The target is a cupin type-2 domain-containing protein.

Target sequence: MKEQEIIRKGEGNSYDYSQDHCFVKLASTETNGELCIVEDTLKPGFYLPRHHHKIMTEVFYFLVGEVKLIFDDETITCKPGDTITVPPNIWHAASCEKGGKMLTIFKNGQFDLYLEKLSKMTAKEFADAELMKAISAEFDIYEE

Starting binder sequence: NKTREEAEAQLAEIIEYSIESIEEALEEVKNASGKNKEEAEKKYRKKIKDAFKNVEKFKRIFLPPDQ

This is the structural model for those sequences.
Amino acid sequence: MKEQEIIRKGEGNSYDYSQDHCFVKLASTETNGELCIVEDTLKPGFYLPRHHHKIMTEVFYFLVGEVKLIFDDETITCKPGDTITVPPNIWHAASCEKGGKMLTIFKNGQFDLYLEKLSKMTAKEFADAELMKAISAEFDIYEE
Amino acid sequence: NKTREEAEAQLAEIIEYSIESIEEALEEVKNASGKNKEEAEKKYRKKIKDAFKNVEKFKRIFLPPDQ
């Protein structure tokens, strides 16, 4: 990135999923894979199962509603204005019963490219469990 | 972005491919003997578990919750 860049409210590559809507506010390709920022609007009943990362650090900045981050030994309720950092190798899940909004900042992770990959996968690829595991690992995502 | 109808159709295809993979693994069990049969049975059980995981992941990402 050679100069300042703005992505306006409501702009950026977007993904409208069943549980949430994502705007990519800083693409990992613009930062040589060092940084990625996603604005995540969570629908009521949002749940992200237990997973961890081996390389990337996730930082969450909460904007609207209450989001529970679920760790092996505690659950933390995060509120607007809170920030939580999840370093590599920390298993976590997340839930948002009533809906909310947050920024997720990925240090050393290309989560935006993972979102893009999932959006383009065929049914045959999605049914291939070894391929699914390999793709998740390619993007530093390890699930149970 | 997928419509509900598109997601449901793709889920049906995922299930069909998963069934095909499970059936192939079952045929390997039927045709195996000795140590090869034990390994084929383990692969078969893993195919079933993996199919459920993949279906649930697809539903979580692309299929709206039940009304």
């Amino acid at each position: 990135m050679k100069e300042q860049e703005i992505i306006r409210k409501g702009e950026g590559n977007s993904y409208d999923y069943s549980q949430d809507h994502c705007f990519v506010k800083l693409a990992s390709t613009e930062t040589n894979g060092e940084l990625c920022i996603v604005e995540d609007t969570l629908k009521p009943g949002f749940y992200l199962p237990r997973h961890h990362h081996k390389i990337m650090t996730e930082v969450f900045y909460f904007l609207v509603g209450e989001v529970k981050l679920i760790f092996d030994d505690e659950t933390i309720t995060c509120k607007p204005g809170d920030t939580i950092t999840v370093p590599p190798n920390i298993w976590h899940a997340a839930s948002c019963e009533k809906g909310g909004k947050m920024l997720t900042i990925f240090k050393n992770g290309q989560f935006d490219l993972y979102l893009e990959k999932l959006s383009k996968m065929t049914a045959k690829e999605f049914a291939d469990a070894e391929l699914m595991k390999a793709i998740s690992a390619e993007f530093d995502i390890y699930e149970e | 972005n997928k419509t509900r109808e598109e997601a449901e159709a793709q889920l049906a295809e995922i299930i069909e491919y998963s069934i095909e993979s499970i059936e192939e693994a079952l045929e390997e069990v039927k045709n195996a003997s000795g140590k090869n049969k034990e390994e084929a049975e383990k692969k078969y059980r893993k195919k079933i578990k993996d199919a459920f995981k993949n279906v649930e992941k697809f539903k979580r990402i692309f299929l709206p919750p039940d009304q």

All structures and binding outcomes described here were computed, and none was measured in an experiment.

## Candidate 1: Y17A

The first substitution, Y17A in helix 1 of the binder, was computed to be highly unfavorable. The tyrosine had lain against Ala123 and Lys124 in a short target helix, whereas alanine only grazed target Ala127. A methyl group covers far less surface than a ring, and that lost packing probably explained the drop. The starting design remained the template, the best design so far on which each new candidate was built.

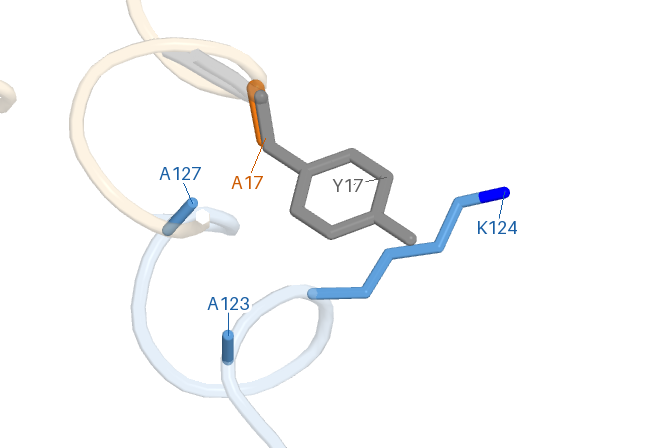
Y17A beside target Ala123, Lys124 and Ala127, with the old side chain in gray, the new one in orange and target residues in blue. These views use one predicted model apiece and draw its polar contacts as dashes; a bond that most other predictions lack is treated as absent in the text.

## Candidate 2: S18V

With S18V, one position along helix 1, the modelled interaction was essentially unchanged. Serine had scarcely reached target Ala127, and valine rested against it. Binder Tyr17 also gained contact with Ala127, and binder Ile61 with target Leu118. The added nonpolar contacts brought no net benefit, so serine stayed.

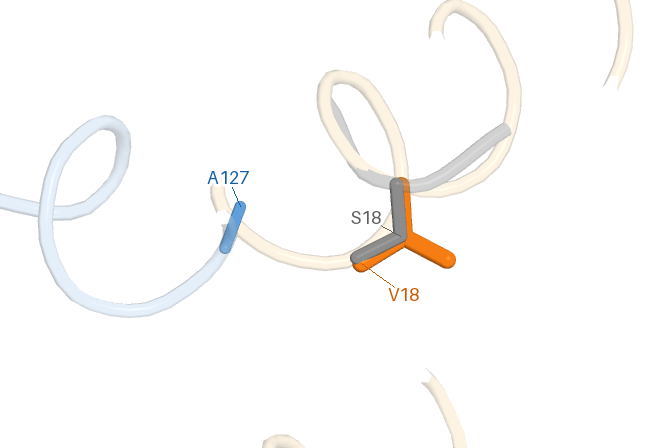
S18V next to target Ala127.

## Candidate 3: N54K

N54K, in the binder's helix 2, ranked far worse than the template. Asparagine had made a hydrogen bond to the backbone of target Phe126. Lysine gave that up and lay along target Ala129 and Met132 instead. The likely cost was trading a satisfied neutral amide for a positive charge on a largely nonpolar patch.

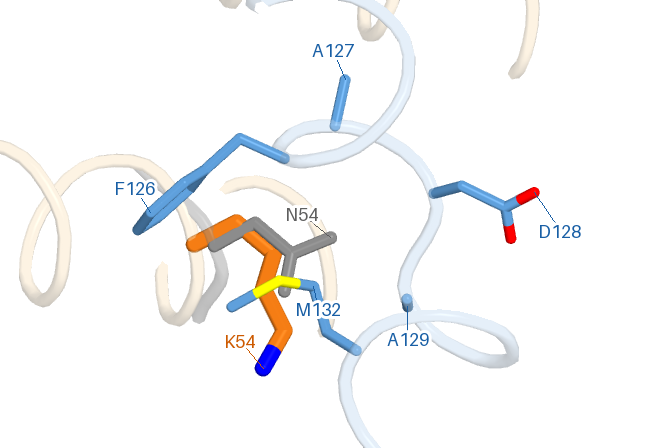
N54K with target Phe126, Ala127, Asp128, Ala129 and Met132.

## Candidate 4: N54Q

The candidate carrying N54Q was expected to be a stronger binder. Glutamine preserved the hydrogen bond to the target's Phe126 backbone and added packing against Ala127 and Ala129, although binder Lys57 lost its hydrogen bond to target Tyr114. Set beside the lysine result, this suggested that the amide mattered and that an extra methylene let it cover more of the target helix. This candidate became the template.

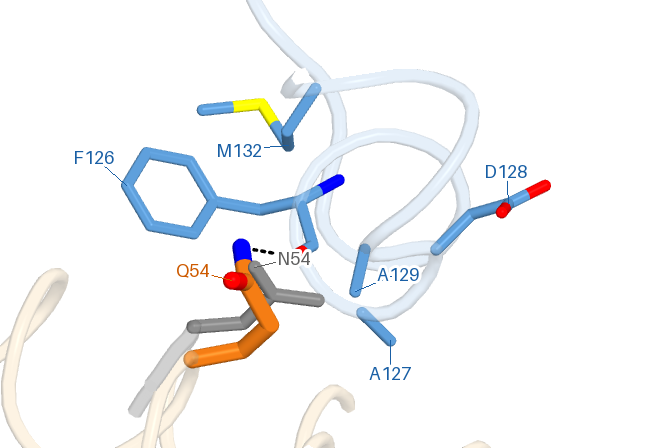
N54Q with target Phe126, Ala127, Asp128, Ala129 and Met132.

## Candidate 5: Y17D

Substituting Y17D in helix 1 made the modelled interaction much weaker. Where tyrosine had packed against target Ala123 and Lys124, aspartate made only glancing contact with them and with Ala127. No salt bridge to the lysine appeared. Like alanine, aspartate seemed too short to replace the ring, and its charge was a poor match for the target's methyl groups.

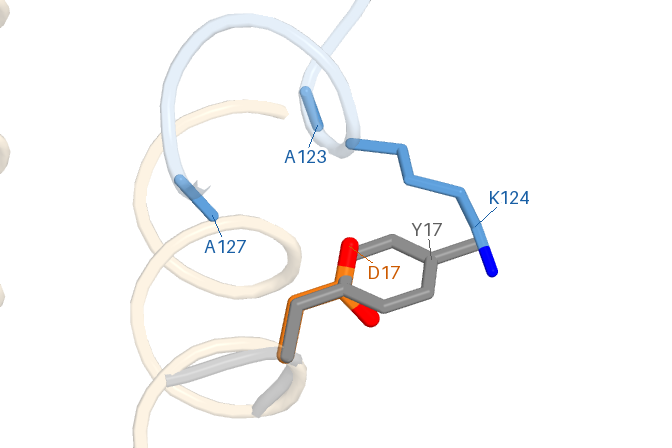
Y17D near target Ala123, Lys124 and Ala127.

## Candidate 6: F62H

F62H, at the end of helix 2, was computed to be strongly unfavorable. The binder's phenylalanine had touched both Tyr17 and Phe126 of the target, and histidine retained only the contact with target Tyr17. A smaller, more polar ring was plausibly a poor fit for this aromatic neighborhood, and phenylalanine was retained.

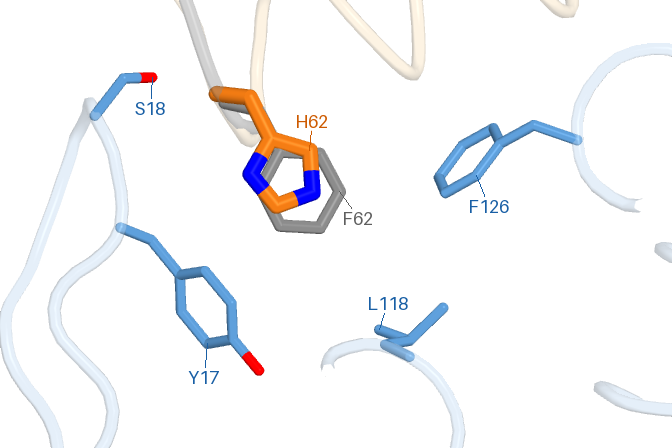
F62H among target Tyr17, Ser18, Leu118 and Phe126.

## Candidate 7: Y17M

Y17M in the binder's first helix ranked worse than the template. Methionine kept the contact with target Lys124 but exchanged Ala123 for Ala127, and binder Gln10 lost its hydrogen bond to the backbone of target Met121. The penalty was smaller than with alanine or aspartate, suggesting that a long nonpolar chain could do part of the ring's job.

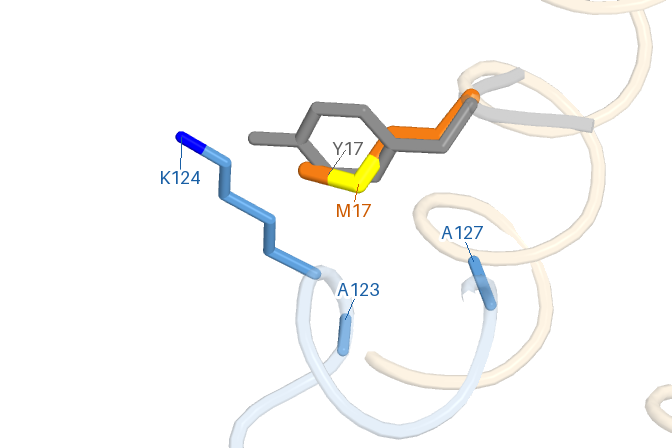
Y17M alongside target Ala123, Lys124 and Ala127.

## Candidate 8: E13V

E13V, a turn earlier in helix 1, gave a design expected to be a weaker binder. Valine touched target Ala123 just as glutamate had, and binder Ile61 gained contact with target Leu118, so the contacts did not account for the decline. Valine's lower preference for helices may have contributed. Glutamate stayed.

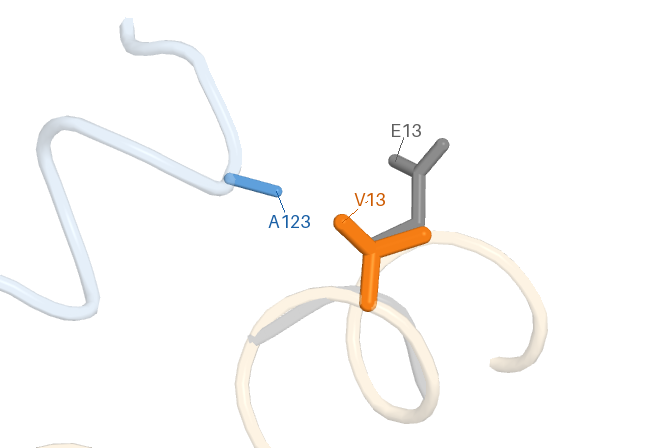
E13V beside target Ala123.

## Candidate 9: Y17H

The modelled interaction weakened with Y17H in helix 1. Histidine met the same target residues as tyrosine, Ala123 and Lys124, so the difference presumably lay in the quality of the packing. Its ring is smaller and more polar, and would make a poorer cover for an alanine methyl group and the hydrocarbon stem of a lysine.

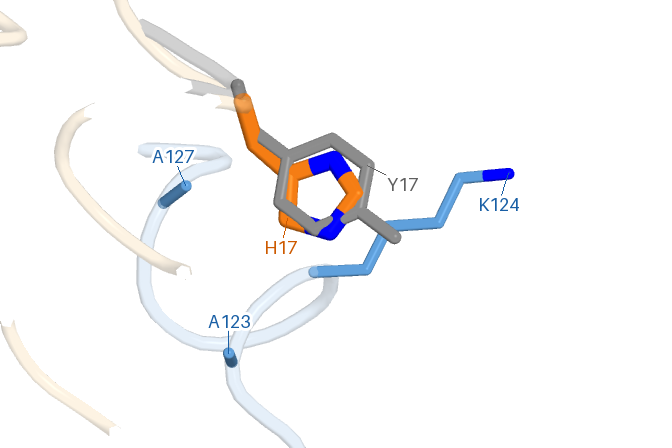
Y17H with target Ala123, Lys124 and Ala127.

## Candidate 10: Y17F

Y17F, at the same binder position, ranked about level with the template. Phenylalanine reproduced the packing against target Ala123 and Lys124, indicating that the hydroxyl was dispensable. Taken together, the variants here pointed to a need for a broad, nonpolar, six-membered ring. With nothing gained, tyrosine was kept.

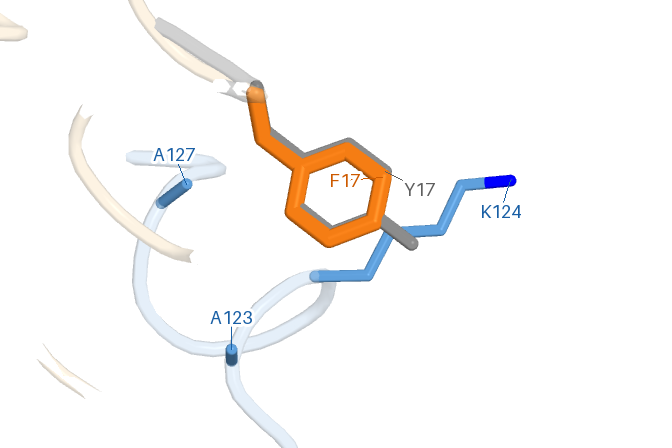
Y17F with target Ala123, Lys124 and Ala127.

## Candidate 11: K59L

K59L, late in helix 2, was computed to be unfavorable. Both lysine and leucine lay at the fringe of the interface, hardly reaching target Ser18, but binder Lys57 lost its contact with target Met132. The effect may therefore have been indirect, with leucine finding little target surface to bury in compensation. The template kept its lysine.

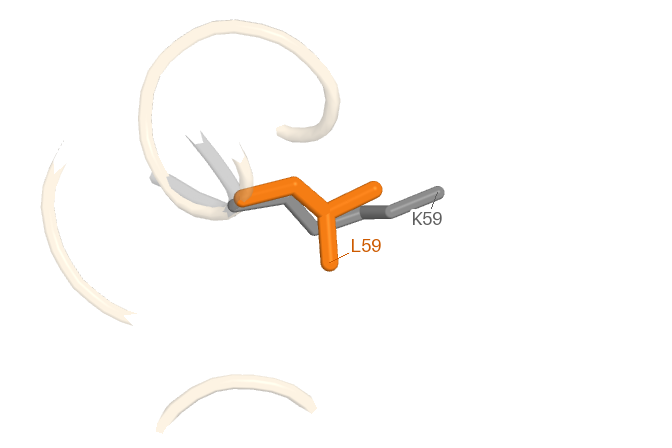
K59L, with no target residue near enough to be drawn.

## Candidate 12: S18Y

With S18Y in helix 1, the design was expected to be a much weaker binder. Serine had only skimmed target Ala127, while tyrosine packed against it and formed hydrogen bonds to the backbone of Ala127 and Ala129. Binder Tyr17 also reached Ala127, and binder Lys57 regained its bond to target Tyr114.

Against these gains, binder Gln54 lost its hydrogen bond to the target's Phe126 backbone. The bulky ring may have crowded the stretch that Gln54 was using. Lysine at binder position 54 had lacked the same bond and fared similarly, hinting that it was worth more than the new contacts.

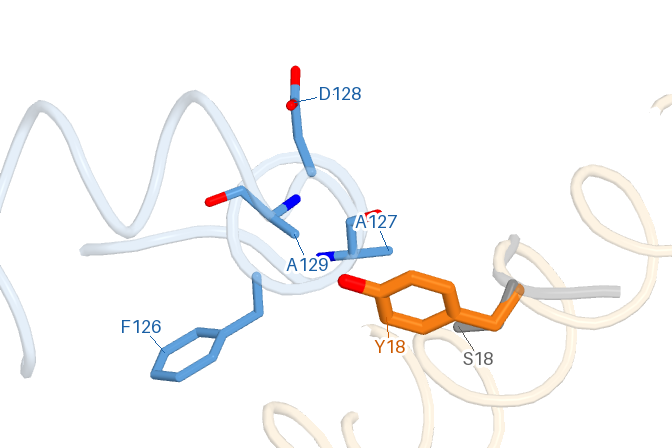
S18Y with target Phe126, Ala127, Asp128 and Ala129.

## Candidate 13: Q10L

Q10L, earlier in helix 1, was computed to be roughly neutral. Glutamine had bonded to the backbone of target Met121 and rested on Ala123. Leucine, which has no polar side-chain group, lost the bond and only brushed Ala123. Meanwhile binder Lys2 gained a hydrogen bond to the backbone of target Ser119, which may have offset the loss. Glutamine remained in the template.

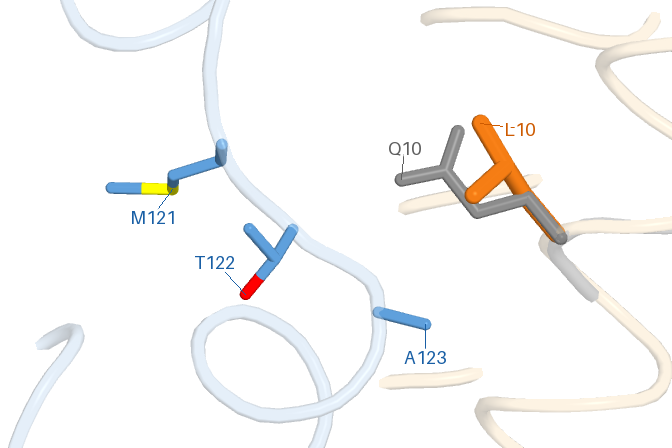
Q10L near target Met121, Thr122 and Ala123.

## Candidate 14: L63F

L63F, in the binder loop following helix 2, ranked worse. Phenylalanine made the same marginal contact with target Ser18 as leucine had, and binder Ile61 picked up target Leu118. The larger ring found no new partner on the target, but nothing in these contacts explained why it did harm.

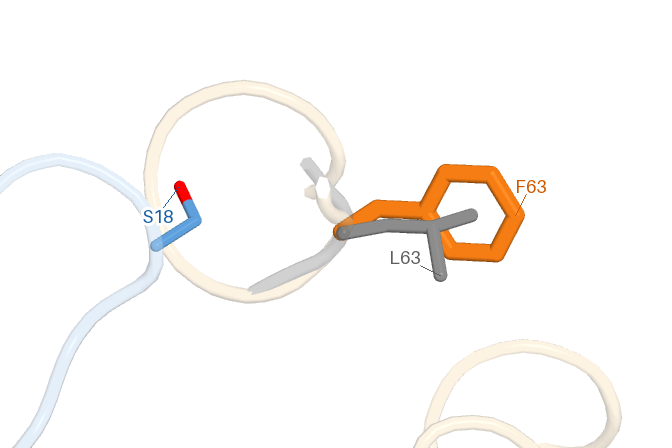
L63F near target Ser18.

## Candidate 15: I14W

The helix 1 substitution I14W was computed to be very unfavorable. Isoleucine had nestled among target Ala123, Phe126 and Ala127. With tryptophan the complex could not be modelled with confidence, so its contacts were unknown. The simplest inference was that the indole was too large for a site already filled by a compact branched side chain.

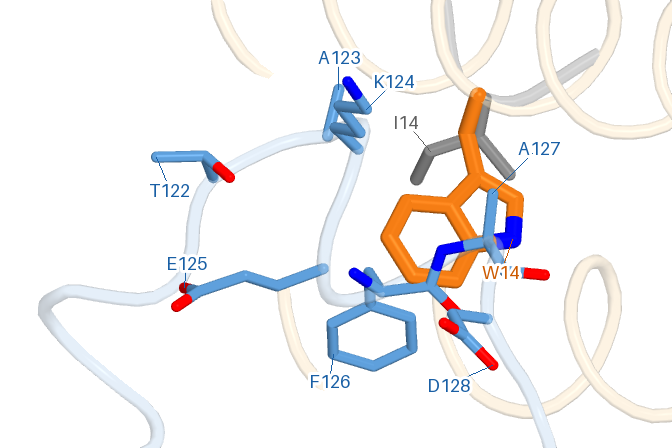
I14W laid onto the template's pose, with target residues Thr122 through Asp128.

## Candidate 16: F58Y

F58Y in helix 2 left the modelled interaction about as strong as before. Tyrosine lay against target Phe126 as phenylalanine had, while binder Phe62 lost its own contact with that residue. The site appeared to tolerate a hydroxyl without making use of it, and the template kept Phe58.

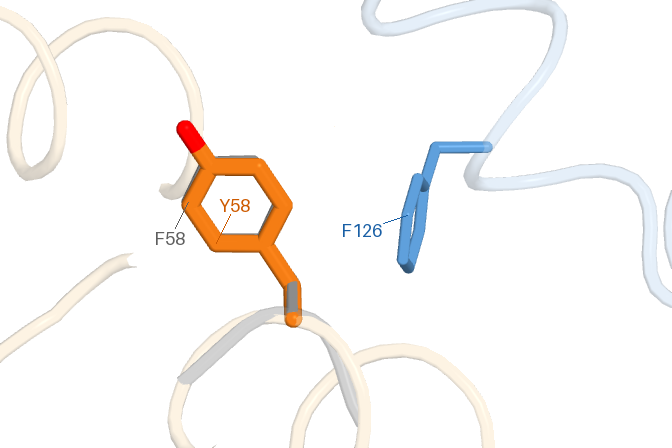
F58Y against target Phe126.

## Candidate 17: F62Y

With F62Y at the end of helix 2, the modelled interaction became stronger. The new tyrosine kept phenylalanine's contact with target Tyr17 and gave up the one with target Phe126. Histidine had shown that same pattern and ranked far worse, so losing Phe126 could not by itself have decided either result.

A full-sized aromatic ring against target Tyr17 may have been what mattered. No hydrogen bond appeared for the hydroxyl, however, and the advantage over phenylalanine remained unexplained. F62Y joined N54Q in the template.

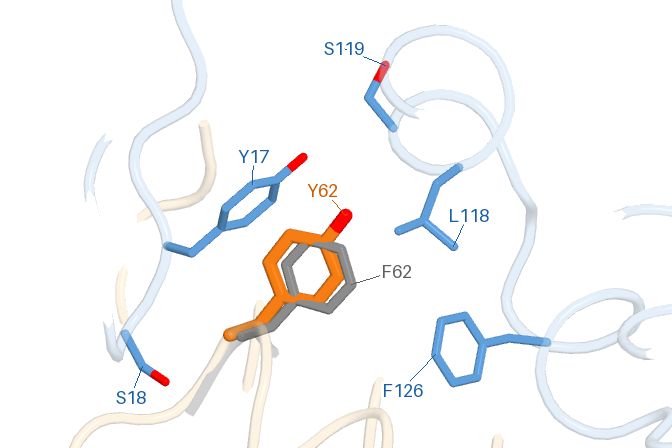
F62Y among target Tyr17, Ser18, Leu118, Ser119 and Phe126.

## Candidate 18: S18V

S18V in helix 1, now on the template carrying Gln54 and Tyr62, ranked far worse. Serine had made only slight contact with target Ala127, and the valine variant yielded no reliable model of the complex. Since this substitution had been neutral in the starting design, its effect seemed to depend on the background. Crowding with the longer Gln54, which also reached Ala127, would fit the S18Y result, but the two intervening substitutions were not tested separately with valine.

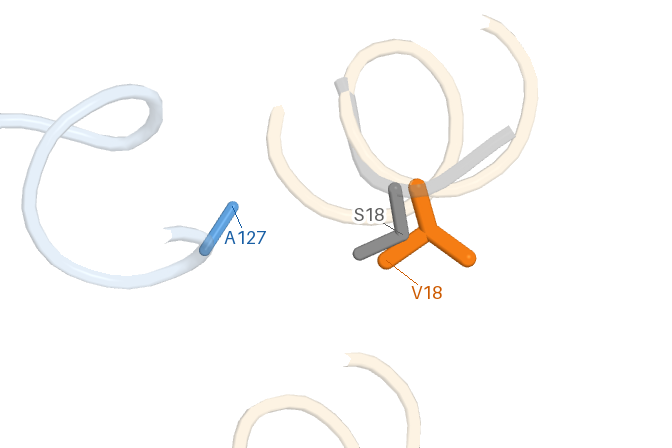
S18V laid onto the template's pose, beside target Ala127.

## Candidate 19: L63T

The design with L63T, in the loop after helix 2, was expected to be a weaker binder. Threonine, like leucine, scarcely reached target Ser18, so the contacts offered no explanation. Since both a larger aromatic and a smaller polar residue had ranked worse, leucine may have helped to support the binder's own structure. It was retained.

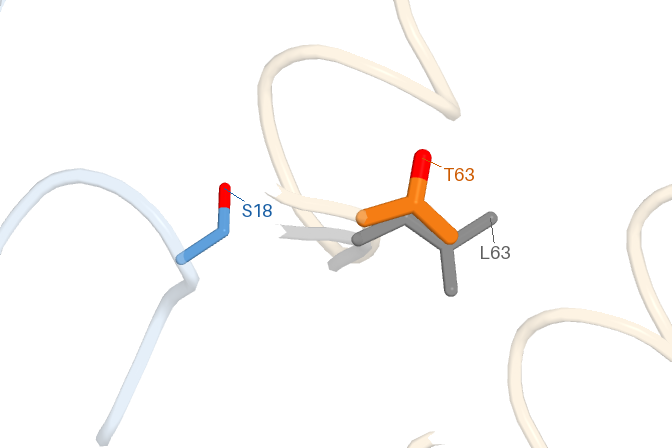
L63T near target Ser18.

## What the target wants from a binder

The best design was candidate 17, which carried N54Q and F62Y. It ranked far better than the starting design, and its interface was predicted with confidence.

Final binder sequence: NKTREEAEAQLAEIIEYSIESIEEALEEVKNASGKNKEEAEKKYRKKIKDAFKQVEKFKRIYLPPDQ

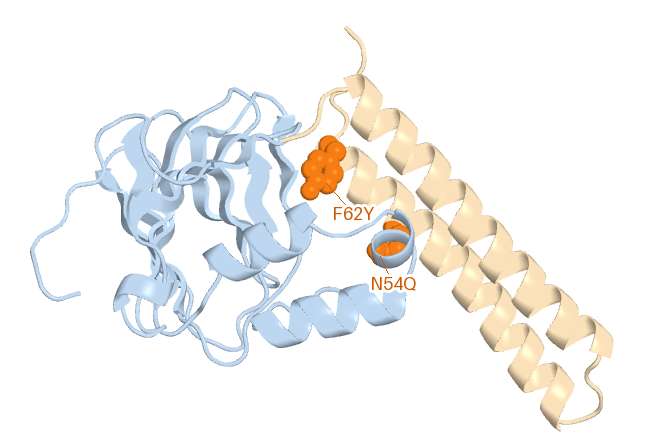
The final complex, with the target in pale blue, the binder in pale orange and the side chains that differ from the start as orange spheres.

The predictions favored close, mostly nonpolar coverage of the target helix running from Ala123 to Met132. On binder helix 1, that meant a compact hydrophobic residue at position 14, where isoleucine met target Ala123, Phe126 and Ala127, and tyrosine or phenylalanine at position 17, over target Ala123 and Lys124. On helix 2, they favored glutamine at position 54, bonded to the target's Phe126 backbone, phenylalanine or tyrosine at position 58 against its ring, and tyrosine at position 62 against target Tyr17.

Around this core, binder Lys46 and Lys57 formed salt bridges with target Glu130 and Glu143, while binder Arg60 and Ile61 used their backbones to bond to target Ser18. None of these positions was varied, so their importance was not tested.

The predictions disfavored small or charged residues at binder position 17, and to a lesser degree methionine or histidine there. They also went against tryptophan at 14, lysine at 54, histidine at 62, and anything tried that was larger than serine at 18 once Gln54 was present. Binder Glu13, Lys59 and Leu63 were better left alone despite their modest contacts. Extra contacts alone did not improve the predicted binding, and the favored designs kept their aromatic packing and the hydrogen bond to the target's Phe126 backbone intact.